Sequence changes in a minibinder against an Achromobacter CdiI immunity protein

The target was the CdiI immunity protein domain-containing protein from an unclassified Achromobacter.

Target sequence: MDIDPDSELEQFLGAYFHEDYDLFGDTIEEIALCYKRVTSPDRIKQVCVEMDAFVAKYGAEAEVVFARHWGSFDPKLWGHSVASFFDELKRVLNR

Starting binder sequence: MRKLSREELEEATREAFRRMGRLSFLKAMNPRGPEGENQQIIREIREQFEEQGLDFKKFVRQLL

Predicted complex (target, then binder):
């Protein structure tokens, strides 16, 4: 098991980035803001740390690992790599 | 689960949302997510909404 099921990253991506993402909005920004509005600053800080750790740990394999765990959402369809998707999420979550 | 009326489906959805909490409920909505009791409950409720021509996501949006 590569991803801790209790991690903040799993909680965030699993709840907000799947086939029903349109509950929250039509853009990555709108979706991420729905999470931000109900999430403490400490948990937001933690999820951003976990995104950085994911990219650092998996490097070139990040696309395959992401697809394995959160494959019901595909960043490529939104014009993103996993790294750029996480950069966009962090930008929204930190403003 | 027996066949529920519209009102019973809405109340079951509210109760599931309250009991599971926001994150667990939203994760359980994913049909390709981890199998479990919460996912089964949501799937059954969603199926009955669909059978009756009711919009499950529109109703869930009101809870958010």
């Amino acid at each position: 098991m590569d991803i801790d099921p209790d991690s903040e990253l799993e909680q965030f991506l699993g709840a907000y980035f799947h086939e029903d993402y349109d509950l929250f909005g039509d853009t990555i920004e709108e979706i991420a803001l729905c999470y931000k509005r109900v999430t403490s600053p400490d948990r937001i800080k933690q999820v951003c740390v976990e995104m950085d750790a994911f990219v650092a740990k998996y490097g070139a394999e990040a696309e395959v690992v992401f697809a394995r765990h959160w494959g019901s959402f595909d960043p490529k369809l939104w014009g993103h790599s996993v790294a750029s998707f996480f950069d966009e999420l962090k930008r929204v979550l930190n403003r | 689960m027996r066949k529920l009326s519209r009102e019973e489906l809405e109340e079951a959805t509210r109760e599931a949302f309250r009991r599971m909490g926001r994150l667990s409920f939203l994760k359980a909505m994913n049909p390709r997510g981890p199998e479990g009791e919460n996912q089964q409950i949501i799937r059954e409720i969603r199926e009955q909404f669909e059978e009756q021509g009711l919009d499950f996501k529109k109703f869930v949006r009101q809870l958010l």

All structures, and all verdicts on whether a change helped, harmed or preserved binding, were computed rather than measured.

1. Leu26Gln+Lys57Arg in the binder was predicted to weaken binding greatly. In the starting design, which remained the baseline, Leu26 in helix 2 lay against target Ala15, Tyr16 and Phe24 and made a backbone hydrogen bond to target His18. Lys57 in helix 4 formed salt bridges with target Asp20 and Asp22. The variant could not be placed reliably. Polar glutamine may have suited the hydrophobic patch poorly, but the two changes were not separated.

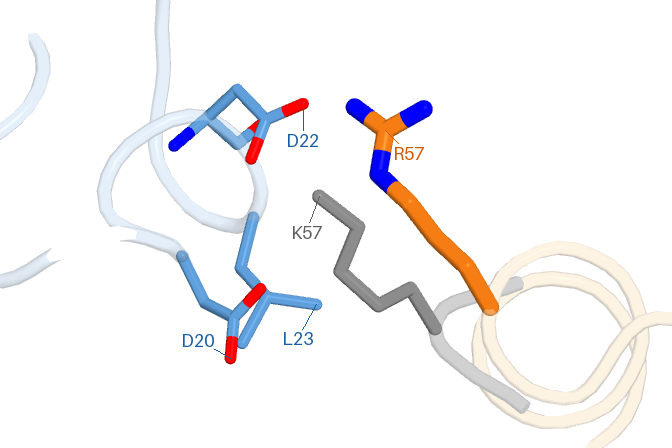
Lys57Arg, overlaid on the earlier design's pose, with the old side chain gray, the new one orange and target Asp20, Asp22 and Leu23 blue. In every panel, a dashed line is a polar contact in that particular model; some don't hold up in repeat predictions, and the text doesn't count them.

2. Leu26Ser+Pro31Tyr appeared to impair predicted binding severely, and no dependable complex emerged. Pro31, in a binder loop, had only grazed target Glu19. The likelier cause was therefore the small, polar serine, which could not supply leucine's hydrophobic bulk, although tyrosine may have contributed.

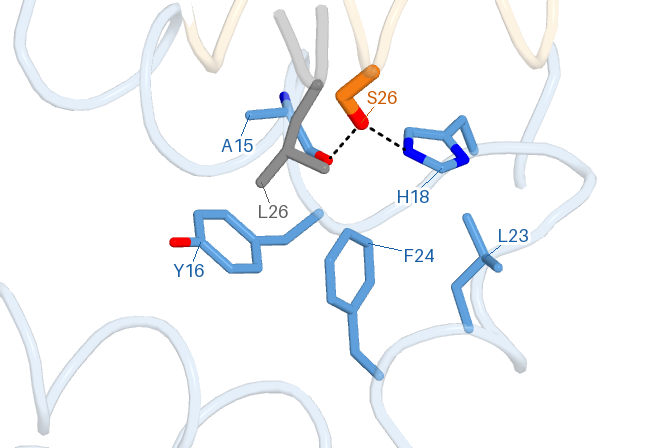
Leu26Ser beside target Ala15, Tyr16, His18 and Phe24.

3. Pro31Arg+Gln39Lys was favorable for predicted binding, and both changes entered the baseline. Arg31 rested against target Glu19 and formed a salt bridge with it, whereas position 39 in helix 3 had no lasting target contact before or after. Binder Asn30 exchanged its hydrogen bond to target Ser72 for one to the Gly14 backbone, and binder Arg61 lost its bond to the backbone of target Leu23. The new charge pair was a plausible, though not isolated, source of the gain.

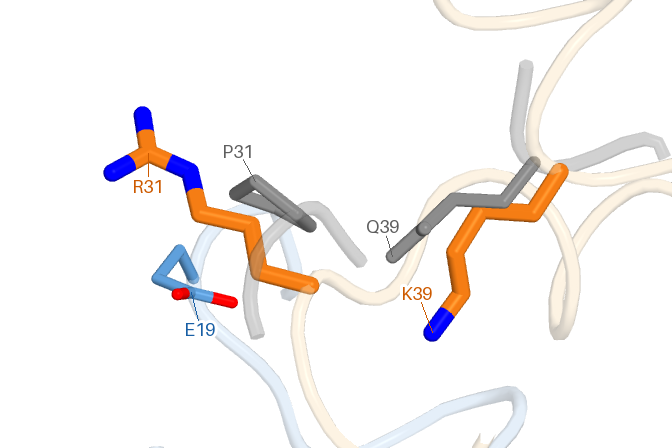
Pro31Arg+Gln39Lys shown with target Glu19.

4. Relative to the baseline, Lys27Asn+Lys57Arg seemed to strongly disfavor formation of the modelled complex. Lys27 in helix 2 had paired with target Glu10 while lying along target Gln11 and Ala15. Short, neutral asparagine could not reproduce that salt bridge. Arginine preserved the charge at position 57, but without a trustworthy placement its effect was unknown.

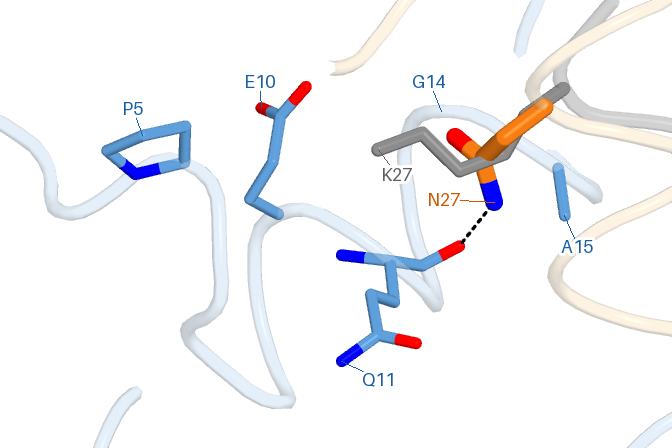
Lys27Asn beside target Glu10, Gln11, Gly14 and Ala15.

5. Arg22Lys+Arg61Phe in the binder weakened computed binding sharply and left the binding mode unresolved. Arg22 in helix 2 had contacted target Val38, and Arg61 in helix 4 had leaned on target Leu23. Those contacts did not readily explain so large a loss, since both replacements could in principle pack against nonpolar groups.

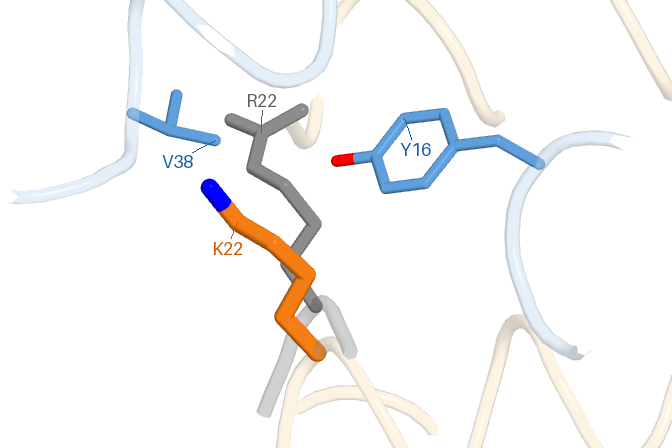
Arg22Lys beside target Tyr16 and Val38.

6. Lys27His+Asn30Leu appeared to impair modelled binding greatly, giving no reliable arrangement of the chains. Binder loop residue Asn30 had touched target His18 and hydrogen-bonded to the Gly14 backbone. Leucine lacks a polar side chain, and mostly neutral histidine is a poor substitute for lysine opposite target Glu10, so two polar anchors may have been lost together.

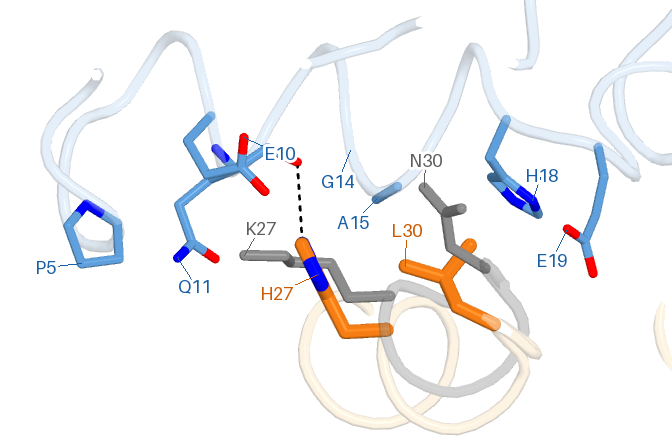
Lys27His+Asn30Leu with target Glu10, Gln11, Gly14, Ala15 and His18.

7. Lys57Arg+Leu64Ala was highly unfavorable for predicted binding, and the variant's position on the target was uncertain. Leu64, at the binder's C terminus, had covered target Leu23 and Phe24. Alanine may have been too small to do so, or arginine's broader head may have fitted poorly at target Asp20 and Asp22.

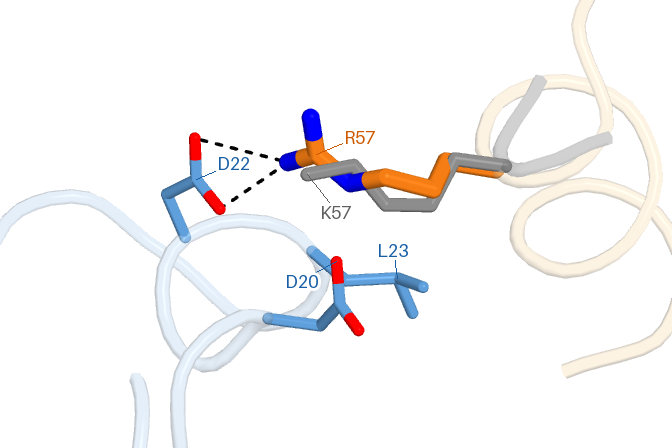
Lys57Arg beside target Asp20, Asp22 and Leu23.

8. Relative to the baseline, Lys57His+Leu64Asp seemed to disfavor complex formation heavily in the predictions, again without a credible placement. Histidine probably gave up the salt bridges to target Asp20 and Asp22, while aspartate put a negative charge where leucine had met target Leu23 and Phe24. Either could have been costly.

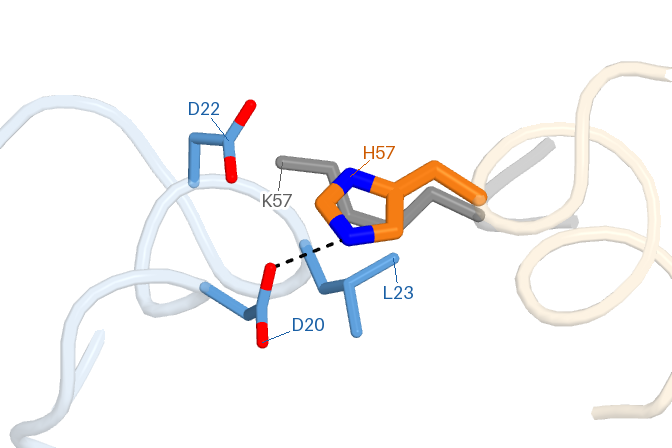
Lys57His beside target Asp20, Asp22 and Leu23.

9. Arg22Tyr+Leu64Ile in the binder was predicted to weaken binding. Tyr22 kept the contact with target Val38, and Ile64 retained target Phe24 but no longer reached target Leu23. Binder Arg61 gained a salt bridge to target Asp22. Reduced packing by the β-branched isoleucine, or removal of a positive charge facing an acidic target, may have outweighed that gain.

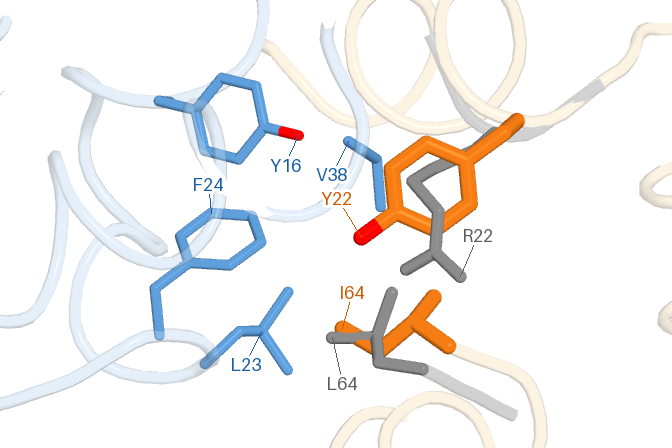
Arg22Tyr+Leu64Ile with target Tyr16, Leu23, Phe24 and Val38.

10. Met29Leu+Arg61Lys appeared to improve predicted binding and was carried into the baseline. Met29 in helix 2 had pressed against target Asp20 and Leu23, whereas Leu29 only brushed these residues and target His18. Lys61 contacted target Leu23 as arginine had. The contacts did not explain the improvement.

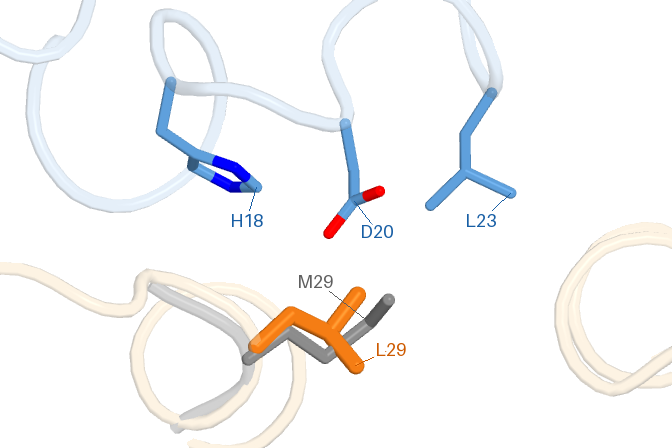
Met29Leu beside target His18, Asp20 and Leu23.

11. Leu23Glu+Lys27Met was very unfavorable for computed binding. The binder's own Leu23, in helix 2, had contacted target Gln11. Glutamate there formed a salt bridge with target Arg43 but approached the like-charged target Glu8. Met27 lay against target Gly14 and Ala15 without the salt bridge to Glu10, and binder Leu26 lost its backbone hydrogen bond to target His18. The new charge pair apparently failed to offset these costs.

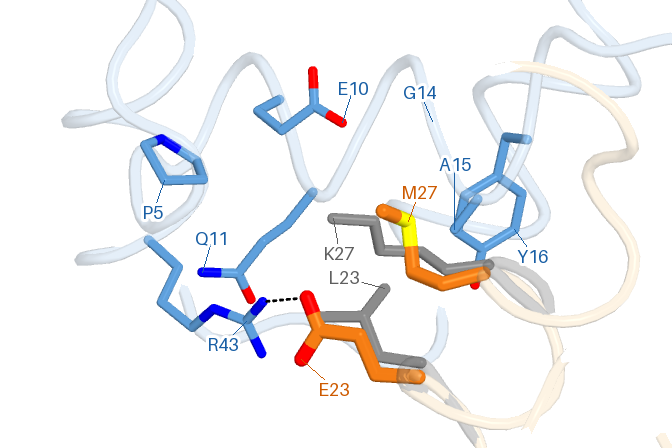
Leu23Glu+Lys27Met with target Glu10, Gln11, Gly14, Ala15 and Arg43.

12. Relative to the baseline, Lys27Met+Arg32Asn seemed to disfavor formation of the predicted complex. Met27 contacted target Gln11, Gly14 and Ala15 but could not pair with Glu10. In the binder loop, Arg32 had rested on target Gly71 and Ser72, while Asn32 hydrogen-bonded to Ser72. The bond from binder Leu26 to target His18 again disappeared. Packing alone seemed a poor replacement for lysine's charge, though Asn32 may have shared responsibility.

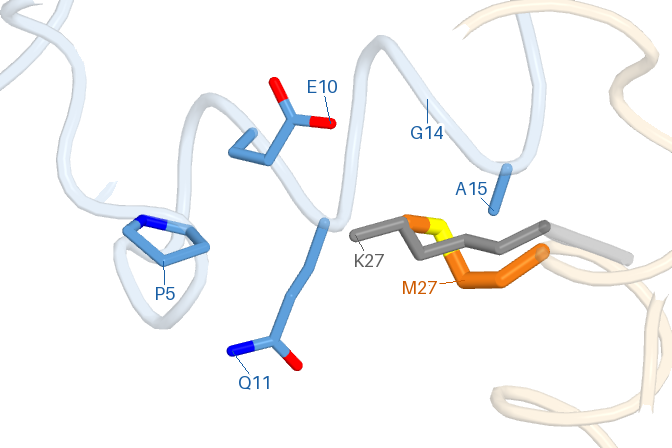
Lys27Met beside target Glu10, Gln11, Gly14 and Ala15.

13. Leu26His+Arg46Gln in the binder greatly weakened predicted binding, and no convincing complex was obtained. Arg46 in helix 3 had formed a salt bridge with target Asp20, which neutral glutamine could not maintain. Histidine, like glutamine and serine before it, was probably too polar for the site at target Ala15, Tyr16 and Phe24.

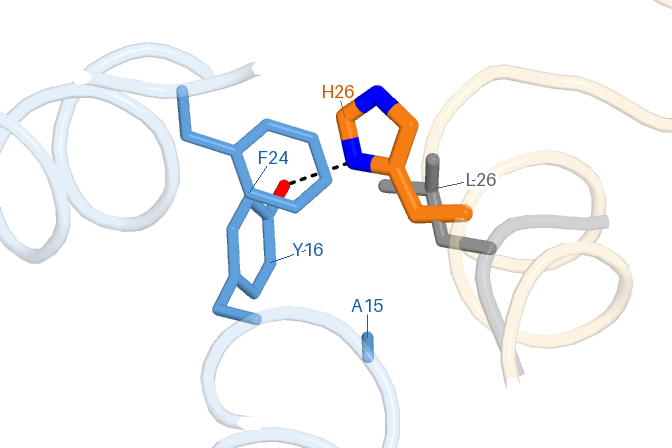
Leu26His beside target Ala15, Tyr16 and Phe24.

14. Arg31Ser+Lys61Arg appeared to improve modelled binding, and the variant became the baseline. Ser31 replaced the salt bridge to target Glu19 with backbone and side-chain hydrogen bonds to that residue. The restored Arg61 still contacted target Leu23 and also bonded to the Asp22 backbone. Binder Lys27 and Leu29 gained packing against target Gly14 and His18, respectively, and binder Asn30 recovered its bond to target Ser72. The smaller serine may have let the loop settle closer, but neither change was tested alone.

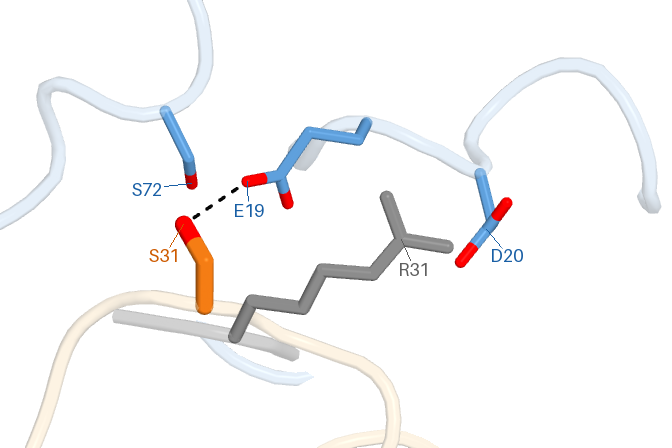
Arg31Ser with target Glu19, Asp20 and Ser72.

15. Leu23Glu+Lys27Met, repeated on the new baseline, was unfavorable for predicted binding, though less so than in round 11. Binder Leu23 had only skimmed target Gln11, Ala15, Tyr16 and Arg43. Glu23 again paired with target Arg43 close to Glu8, while Met27 kept target Gly14 and Ala15 but lost Glu10 and Gln11. This time binder Leu26 kept its backbone hydrogen bond, which may have softened the loss.

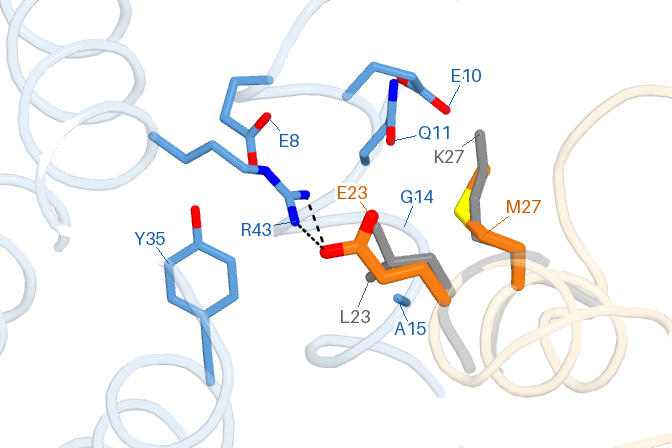
Leu23Glu+Lys27Met with target Glu8, Glu10, Gln11, Gly14, Ala15 and Arg43.

16. Relative to the baseline, Lys27Met+Gln40Arg seemed to strongly disfavor computed complex formation. Position 40 in helix 3 made no persistent target contact with either side chain. Met27 touched target Glu10, Gly14 and Ala15, and binder Arg32 took over the salt bridge to Glu10. Binder Arg32 and Leu23 also gained packing against target Gly14 and Gln11, respectively. However, binder Leu26 lost its hydrogen bond to target His18, Leu29 its packing there, and Asn30 its bond to target Ser72. Supplying the charge from another position apparently did not replace Lys27.

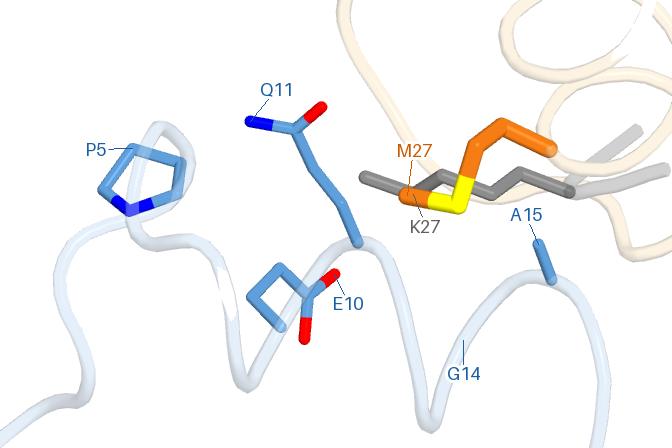
Lys27Met with target Pro5, Glu10, Gln11, Gly14 and Ala15.

The best design was that of round 14, which carried Met29Leu+Pro31Ser+Gln39Lys relative to the start and was predicted to bind far better, with a confidently modelled interface.

Final binder sequence: MRKLSREELEEATREAFRRMGRLSFLKALNSRGPEGENKQIIREIREQFEEQGLDFKKFVRQLL

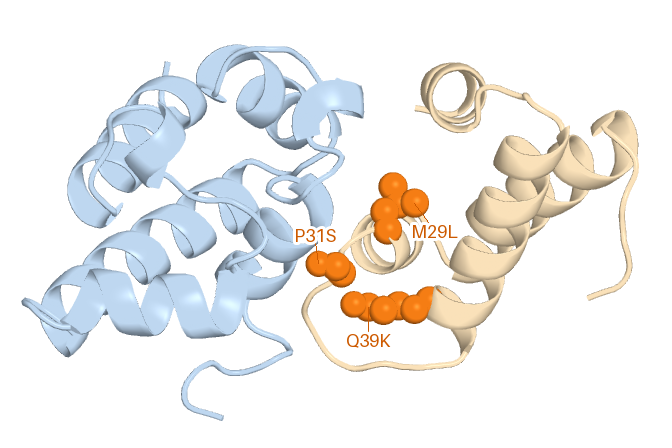
The final complex, with the target pale blue, the binder pale orange and the side chains changed by Met29Leu+Pro31Ser+Gln39Lys as orange spheres.

Overall, the predictions favored a hydrophobic center flanked by positive charges, although paired changes left each position's role an inference. At the center, binder Leu26 met target Ala15, Tyr16 and Phe24, supported by binder Leu29, Val60 and Leu64 against target His18, Leu23 and Phe24, respectively. Around it, binder Lys27 paired with target Glu10, Arg46 with target Asp20, and Lys57 with target Asp20 and Asp22. Binder Arg61 bonded to the target Asp22 backbone, and Arg22 contacted target Val38. The favored binder loop offered hydrogen bonds, from Asn30 to target Gly14 and Ser72, from Ser31 to target Glu19, and from Arg32 to the backbone of target Ala67 and Arg68. The predictions disfavored designs with a polar residue at binder position 26, an uncharged one at 27, 46 or 57, glutamate at 23, leucine at 30 or phenylalanine at 61. Even the conservative Arg22Lys, Lys57Arg and Leu64Ile appeared only in designs predicted to bind worse.